# Design review: a minibinder against a Thermotogae heavy metal transport/detoxification protein

The starting design was a helical minibinder of 77 residues, set with its third and fourth helices against a heavy metal transport/detoxification protein from Thermotogae. All structures and outcomes here were computed, and remain unverified predictions.

Target sequence: MKIWIDGMSCEHCRKRVERQLEMLEEVRKVSVDLDSGIAFLSGAGLTPDRIVEAIKNAGYEVKEIEED

Starting design: SNPYLERILEVFERYFRSGENLAAFRAVIEAVAARMEAAGEDELSQEDRREIYRASGRLLSGDYSAAQINDIWDEVD

A model of the two together, with the target as the first chain:
């Protein structure tokens, strides 16, 4: 699963996003790339609504989610 | 023994309102420290980091929002 995130421009931003995503019980792996603004997730039972909420809790907005 | 794990405990102990929850969090940290020592590892794995993040959320969610817990982690980092 790929998530495009608006407003994530620094290492502090990356860490906040990573932590919120890793707290989700359905997540197995998280990789957040600052240069592209993309978070890469793997897991079981991932839902867009939960991910959007987690990103908002980190202080950012989801631009797009690609499920593959 | 690991400075980052000690830093985590130092910061988080100020936020726990329950001695039982603090003891549970400390046990998670100490278990990770023991595994790292047995394996000769100096850096926290992503899996162990996730375990600690989830423990903080589980044990503090009664008193703090997810956003507030993330702010506490900013203090560690």
């Amino acid at each position: 699963m790929k998530i495009w995130i608006d407003g994530m421009s620094c290492e502090h931003c990356r860490k906040r996003v990573e932590r919120q995503l890793e707290m989700l019980e359905e997540v197995r792996k998280v990789s957040v790339d600052l240069d592209s603004g993309i978070a890469f997730l793997s897991g079981a039972g991932l839902t867009p609504d939960r991910i959007v909420e987690a990103i908002k809790n980190a202080g950012y907005e989801v631009k797009e989610i690609e499920e593959d | 023994s690991n400075p980052y794990l000690e830093r985590i405990l130092e910061v988080f102990e100020r936020y726990f309102r329950s001695g039982e929850n603090l003891a549970a969090f400390r046990a998670v940290i100490e278990a990770v420290a023991a595994r790292m020592e047995a394996a000769g590892e100096d850096e926290l794995s992503q899996e162990d980091r996730r375990e600690i993040y989830r423990a903080s959320g589980r044990l503090l969610s009664g008193d703090y929002s997810a956003a507030q817990i993330n702010d506490i982690w900013d203090e560690v980092d």

On binder helix 3, Gln46, Arg50, Tyr53 and Arg54 gathered around the target's Glu22 and the stretch following it. Helix 4 and the tail presented Asn70, Asp71, Trp73, Asp74 and Asp77 to a basic patch formed by the target's Arg16 and Arg19.

Each round altered the baseline, the best design up to that point. Residues below are the binder's unless assigned to the target.

## Round 1: R50N/R54E/A67S

Arg50 hydrogen-bonded to the backbone of target Arg28, and Arg54 to that of target Glu22, Leu24 and Val27. Ala67 only grazed the target. From what the model said, R50N/R54E/A67S likely diminished binding, and it was dropped. No reliable complex emerged. Losing both arginines' hydrogen-bond donors is a plausible cause, though the substitutions were not separated.

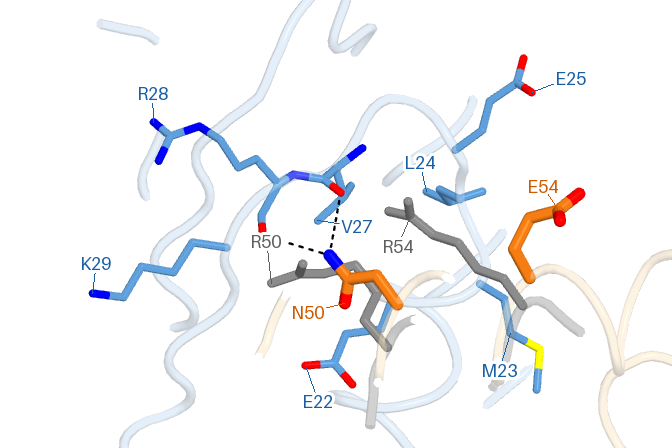
R54E and R50N near target Glu22, Leu24, Val27 and Arg28, with old side chains gray, new ones orange and target residues blue. Each close-up shows one of several predicted models, with close polar atoms joined by dashes; a bond that most other predictions lack is treated as absent in the text.

## Round 2: Q46E/R54H/A67G

Gln46 hydrogen-bonded to target Glu22 and the Val30 backbone, while Arg54 and Ala67 sat as before. The model suggested that Q46E/R54H/A67G left affinity about where it was, so the baseline stood. His54 kept the backbone bonds to target Glu22 and Leu24. Glu46 brought like charge near target Glu22, perhaps offset by a new bond from Asn70 to target Gln20.

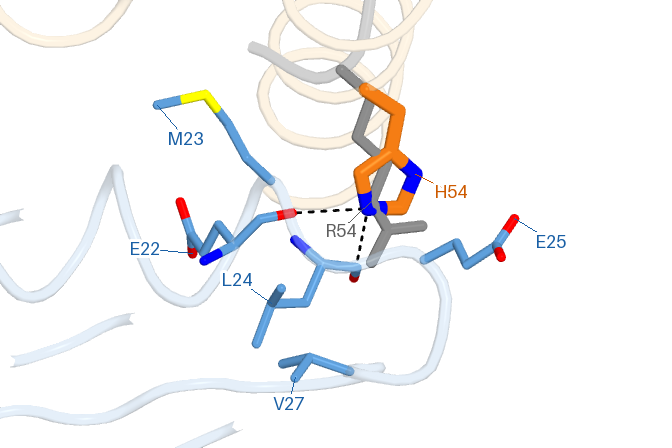
R54H beside target Glu22, Met23, Leu24 and Val27.

## Round 3: A66L

Ala66 hydrogen-bonded through its backbone to target Gln20. Relative to the baseline, A66L seemed to leave predicted complex formation unaffected and was not kept. Leu66 and Asn70 now packed against target Met23, but Arg54 lost that contact, so gains and losses may have cancelled.

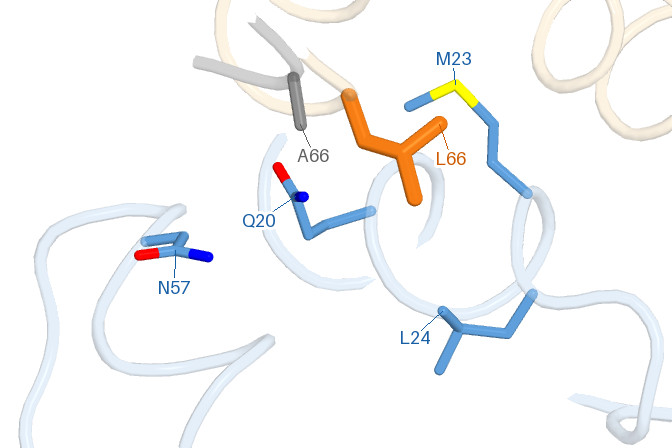
A66L with target Gln20, Met23, Leu24 and Asn57.

## Round 4: G57K/A66L/A67S

Gly57 had no lasting contact, Ala66 bonded to target Gln20, and Ala67 brushed target Arg16, Gln20 and Asn57. With G57K/A66L/A67S, the binder was predicted to bind more tightly, and this became the baseline.

Lys57 lay against target Met23 and hydrogen-bonded to its backbone, despite nearing the binder's own Arg50. Tyr53 also gained packing on that methionine, and Ser67 bonded to the backbone of target Asn57. Lysine plausibly suited the spot by pairing a long hydrocarbon stem with a donor tip, but its share of the gain was not isolated.

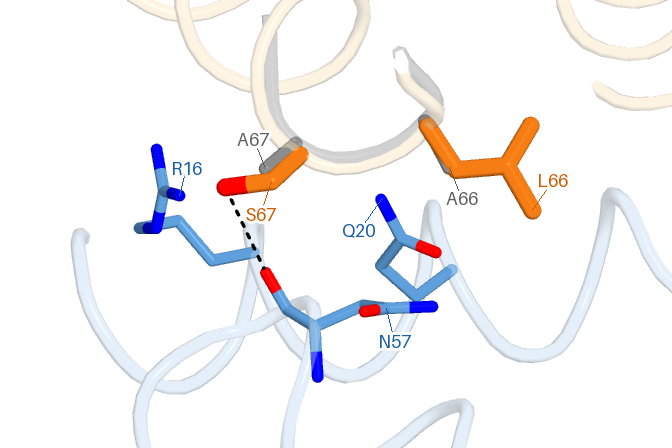
A67S and A66L near target Arg16, Gln20 and Asn57.

## Round 5: E47D/S56T

Glu47 had no persistent target contact, and Ser56 just reached target Met23. By the model's account, E47D/S56T likely enhanced binding, and both were carried forward. Asp47 and Thr56 engaged the target no more than their predecessors, leaving the gain unexplained.

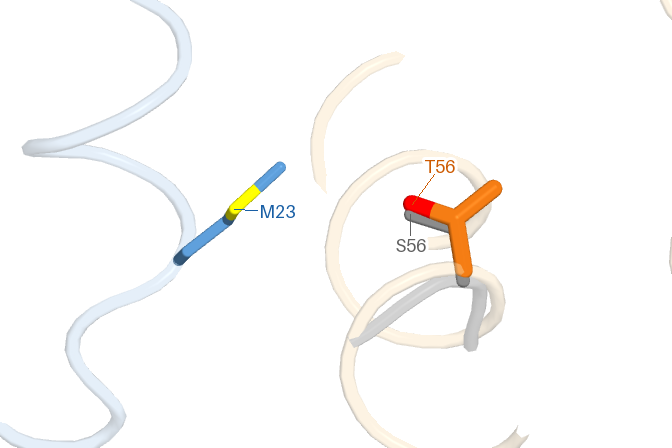
S56T next to target Met23.

## Round 6: D77S

In this baseline, the terminal Asp77 packed against target Lys15 and formed salt bridges with it and Arg19. The model suggested that D77S left affinity far lower, and it was discarded. Ser77 held no stable contact, probably because a short, neutral side chain could not pair with the basic patch.

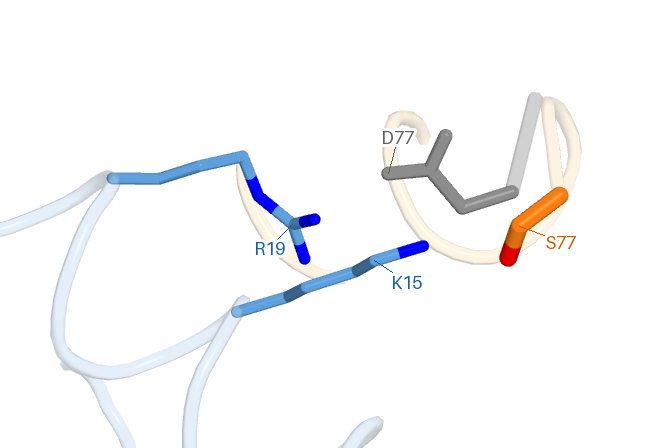
D77S facing target Lys15 and Arg19.

## Round 7: D77E

D77E lengthened the same acid, which bridged target Lys15 and Arg19. Against the baseline, it seemed to disfavor the modelled complex, so aspartate stayed. Glu77 kept both salt bridges but lost the packing on target Lys15. Charge was apparently not enough, and the longer, more flexible side chain may have fitted less well.

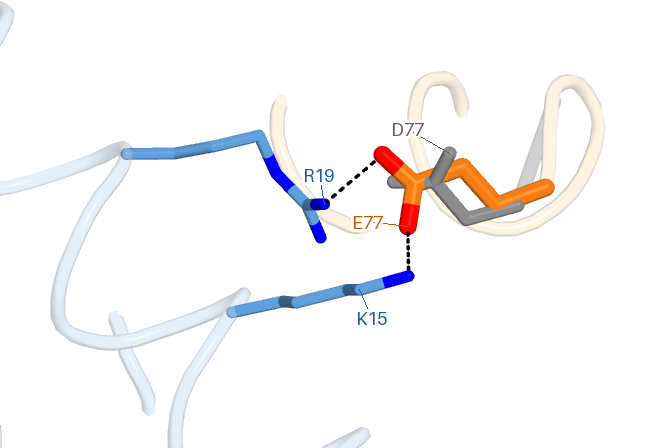
D77E with target Lys15 and Arg19.

## Round 8: N70E

Asn70 nestled against target Arg16 and Gln20, hydrogen-bonding to the Arg16 backbone and to Arg19. Carrying N70E, the binder was predicted to bind far more loosely, and the substitution was rejected. The model found no dependable placement. Despite the nearby arginines, the site probably needed a compact amide that both donates and accepts hydrogen bonds, which a longer carboxylate cannot do.

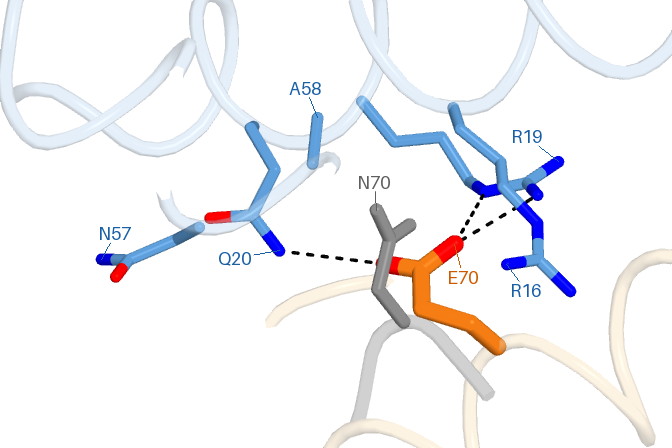
N70E among target Arg16, Arg19 and Gln20.

## Round 9: R50L

Arg50 packed and formed a salt bridge with target Glu22, and bonded to the target's Arg28 backbone. The model indicated that R50L likely diminished binding, and arginine was retained. Leu50 preserved only the packing, while Tyr53 lost contact with target Met23. The charged, hydrogen-bonding tip appeared to matter more than bulk.

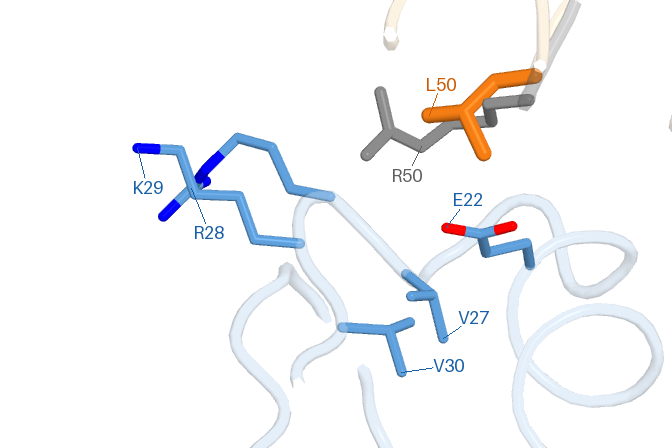
R50L near target Glu22 and Arg28.

## Round 10: A24E/E30A/D77E

Ala24 and Glu30, on helix 2, did not engage the target, whereas Asp77 bridged target Lys15 and Arg19. The model put affinity lower after A24E/E30A/D77E, so the baseline held. The helix 2 positions stayed out of contact, and Glu77 paired only with target Lys15. D77E had already cost on its own and may account for this result.

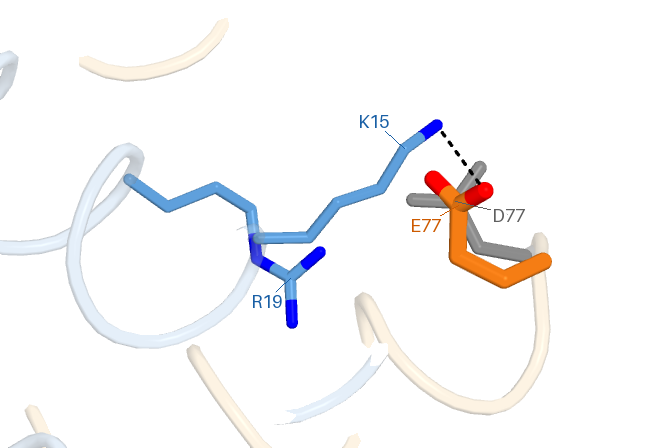
D77E beside target Lys15 and Arg19.

## Round 11: L66G

Leu66 bonded through its backbone to target Gln20. Compared with the baseline, L66G seemed to disfavor predicted complex formation and was set aside. Gly66 kept that bond, but Lys57 lost its bond to the target's Met23 backbone. Since alanine and leucine had fared alike, glycine may have loosened helix 4.

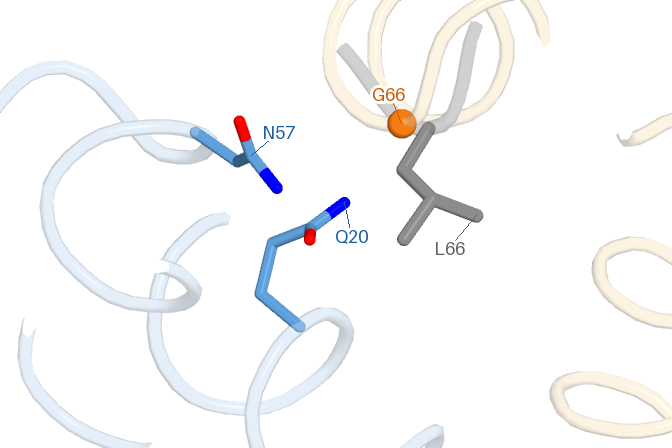
L66G near target Gln20 and Asn57.

## Round 12: E10R/D77E

Glu10, on helix 1, had no regular target contact, and Asp77 paired with target Lys15 and Arg19. With E10R/D77E, the binder was expected to bind more loosely, and neither was kept. Arg10 stayed clear of the target and Glu77 only skimmed its partners, again consistent with a preference for aspartate.

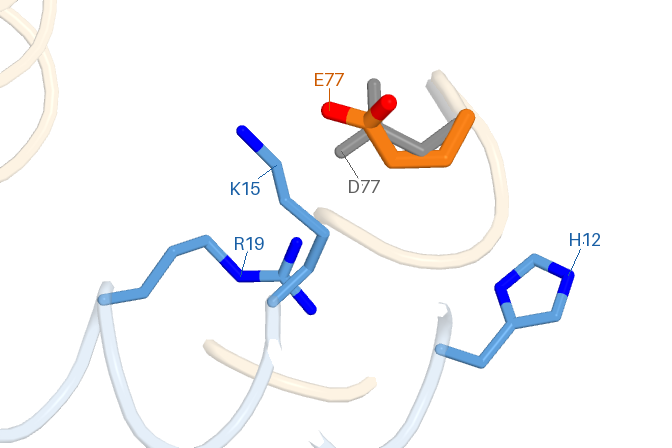
D77E with target His12, Lys15 and Arg19.

## Round 13: I52L

Ile52, on helix 3, made no sustained contact with the target. From what the model said, I52L likely enhanced binding, and it joined the baseline. Leu52 made none either, so contacts offered no explanation. Leucine's greater helix propensity might have steadied this binding helix.

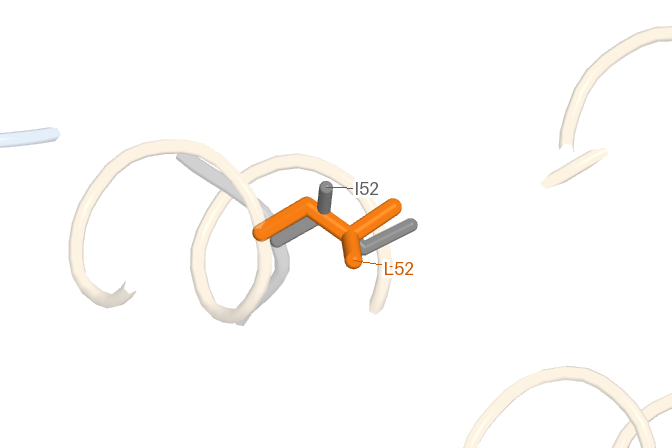
I52L, with no target residue close enough to draw.

## Round 14: S67D

Ser67 by now only brushed target Arg16, Gln20 and Asn57. The model suggested that S67D left affinity lower than before, so serine remained. Asp67 gained a salt bridge to target Arg16, and Asn70 traded packing on target Gln20 for a hydrogen bond, while Leu66 lost its bond to that glutamine. The new charge pair may not have repaid the local rearrangement.

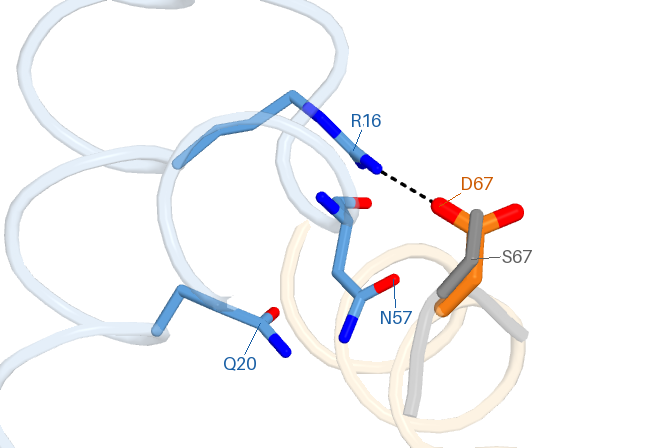
S67D near target Arg16, Gln20 and Asn57.

## Round 15: Q46S/D47E

Gln46 hydrogen-bonded to target Glu22, and Asp47 lay outside the interface. Relative to the baseline, Q46S/D47E seemed to disfavor the computed complex and was dropped. Neither new residue held a contact. Serine was probably too short to reach target Glu22, though undoing E47D may also have contributed.

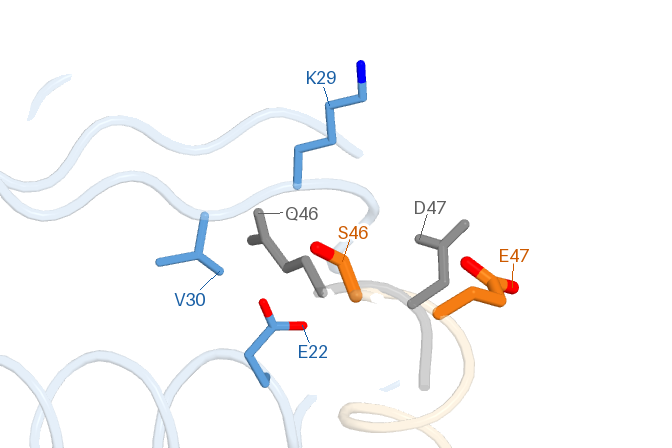
Q46S and D47E near target Glu22, Lys29 and Val30.

## Round 16: R50L

R50L was revisited on the baseline containing Leu52, where Arg50 still engaged target Glu22 and the Arg28 backbone. The binder was predicted to bind far more loosely, and Arg50 stayed. Leu50 again offered only packing, and Tyr53 slipped off target Met23. Arg49 took up a salt bridge with target Glu22, but apparently could not replace Arg50's combination of contacts.

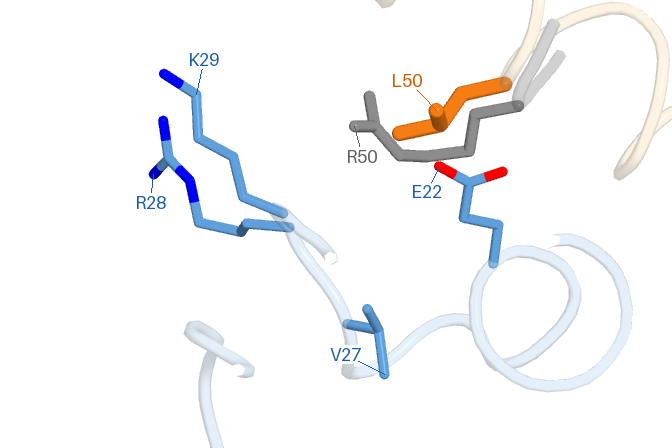
R50L beside target Glu22, Val27 and Arg28.

## Round 17: E51A

Glu51, on helix 3, had no consistent target contact. According to the model, E51A likely enhanced binding, and it was carried forward. Ala51 was equally uninvolved, so any reason is speculative: alanine favors helices, and an acid was removed from a helix facing target Glu22 and Glu25.

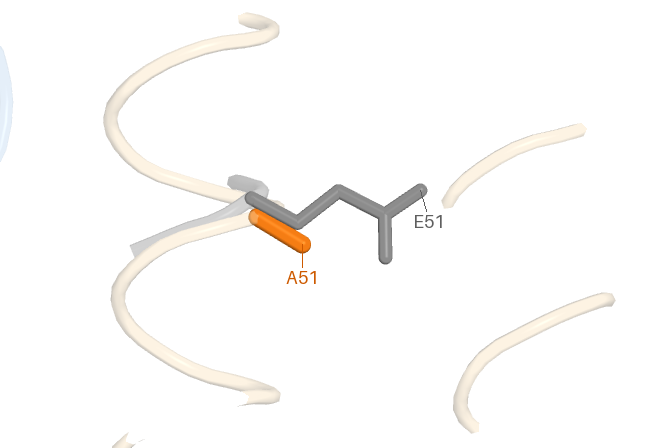
E51A, with no target residue near enough to show.

## Round 18: R50Q/N70E/D74Y

Arg50 engaged target Glu22 and Arg28, while Asn70 bonded to target Arg16 and Arg19. Asp74 formed salt bridges with those two arginines and packed against target His12. The model suggested that R50Q/N70E/D74Y left affinity far lower, so the baseline stood. No trustworthy complex formed. N70E alone had done the same, so the effects of the other two could not be judged.

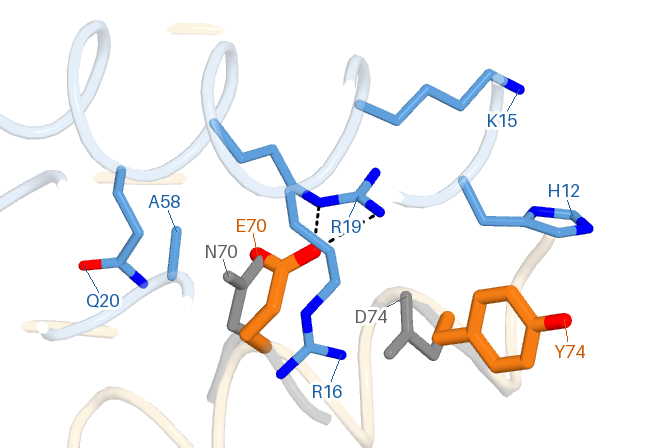
N70E and D74Y near target His12, Arg16, Arg19 and Gln20.

## The resulting design

The best design came from round 17 and carried E47D/E51A/I52L/S56T/G57K/A66L/A67S. Its interface was confidently modelled, and its predicted binding was far better than that of the starting design.

Final design: SNPYLERILEVFERYFRSGENLAAFRAVIEAVAARMEAAGEDELSQDDRRALYRATKRLLSGDYSLSQINDIWDEVD

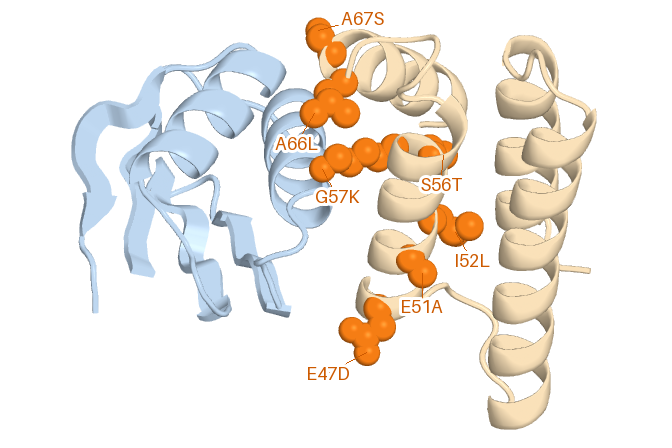
The final complex, with the target pale blue, the binder pale orange and side chains that differ from the start as orange spheres.

## What the predictions favored

Against the target's Lys15, Arg16 and Arg19, the predictions favored a compact amide at binder position 70 and a short acid at 77. Asp71, Trp73 and Asp74 completed this patch but were never varied alone.

Around the target's Glu22, Met23 and following backbone, they favored long hydrogen-bond donors, most clearly Arg50. Gln46, Arg54 and Lys57 supported it, with Tyr53 supplying aromatic packing. Histidine at 54 was tolerated in one combination. Helix 3 also benefited from Leu52 and Ala51, neither of which contacted the target.

The substitutions to avoid were leucine at 50, glycine at 66, aspartate at 67, glutamate at 70, and serine or glutamate at 77. Near the target's arginines, the predictions favored fit and hydrogen-bond geometry over simply adding negative charge.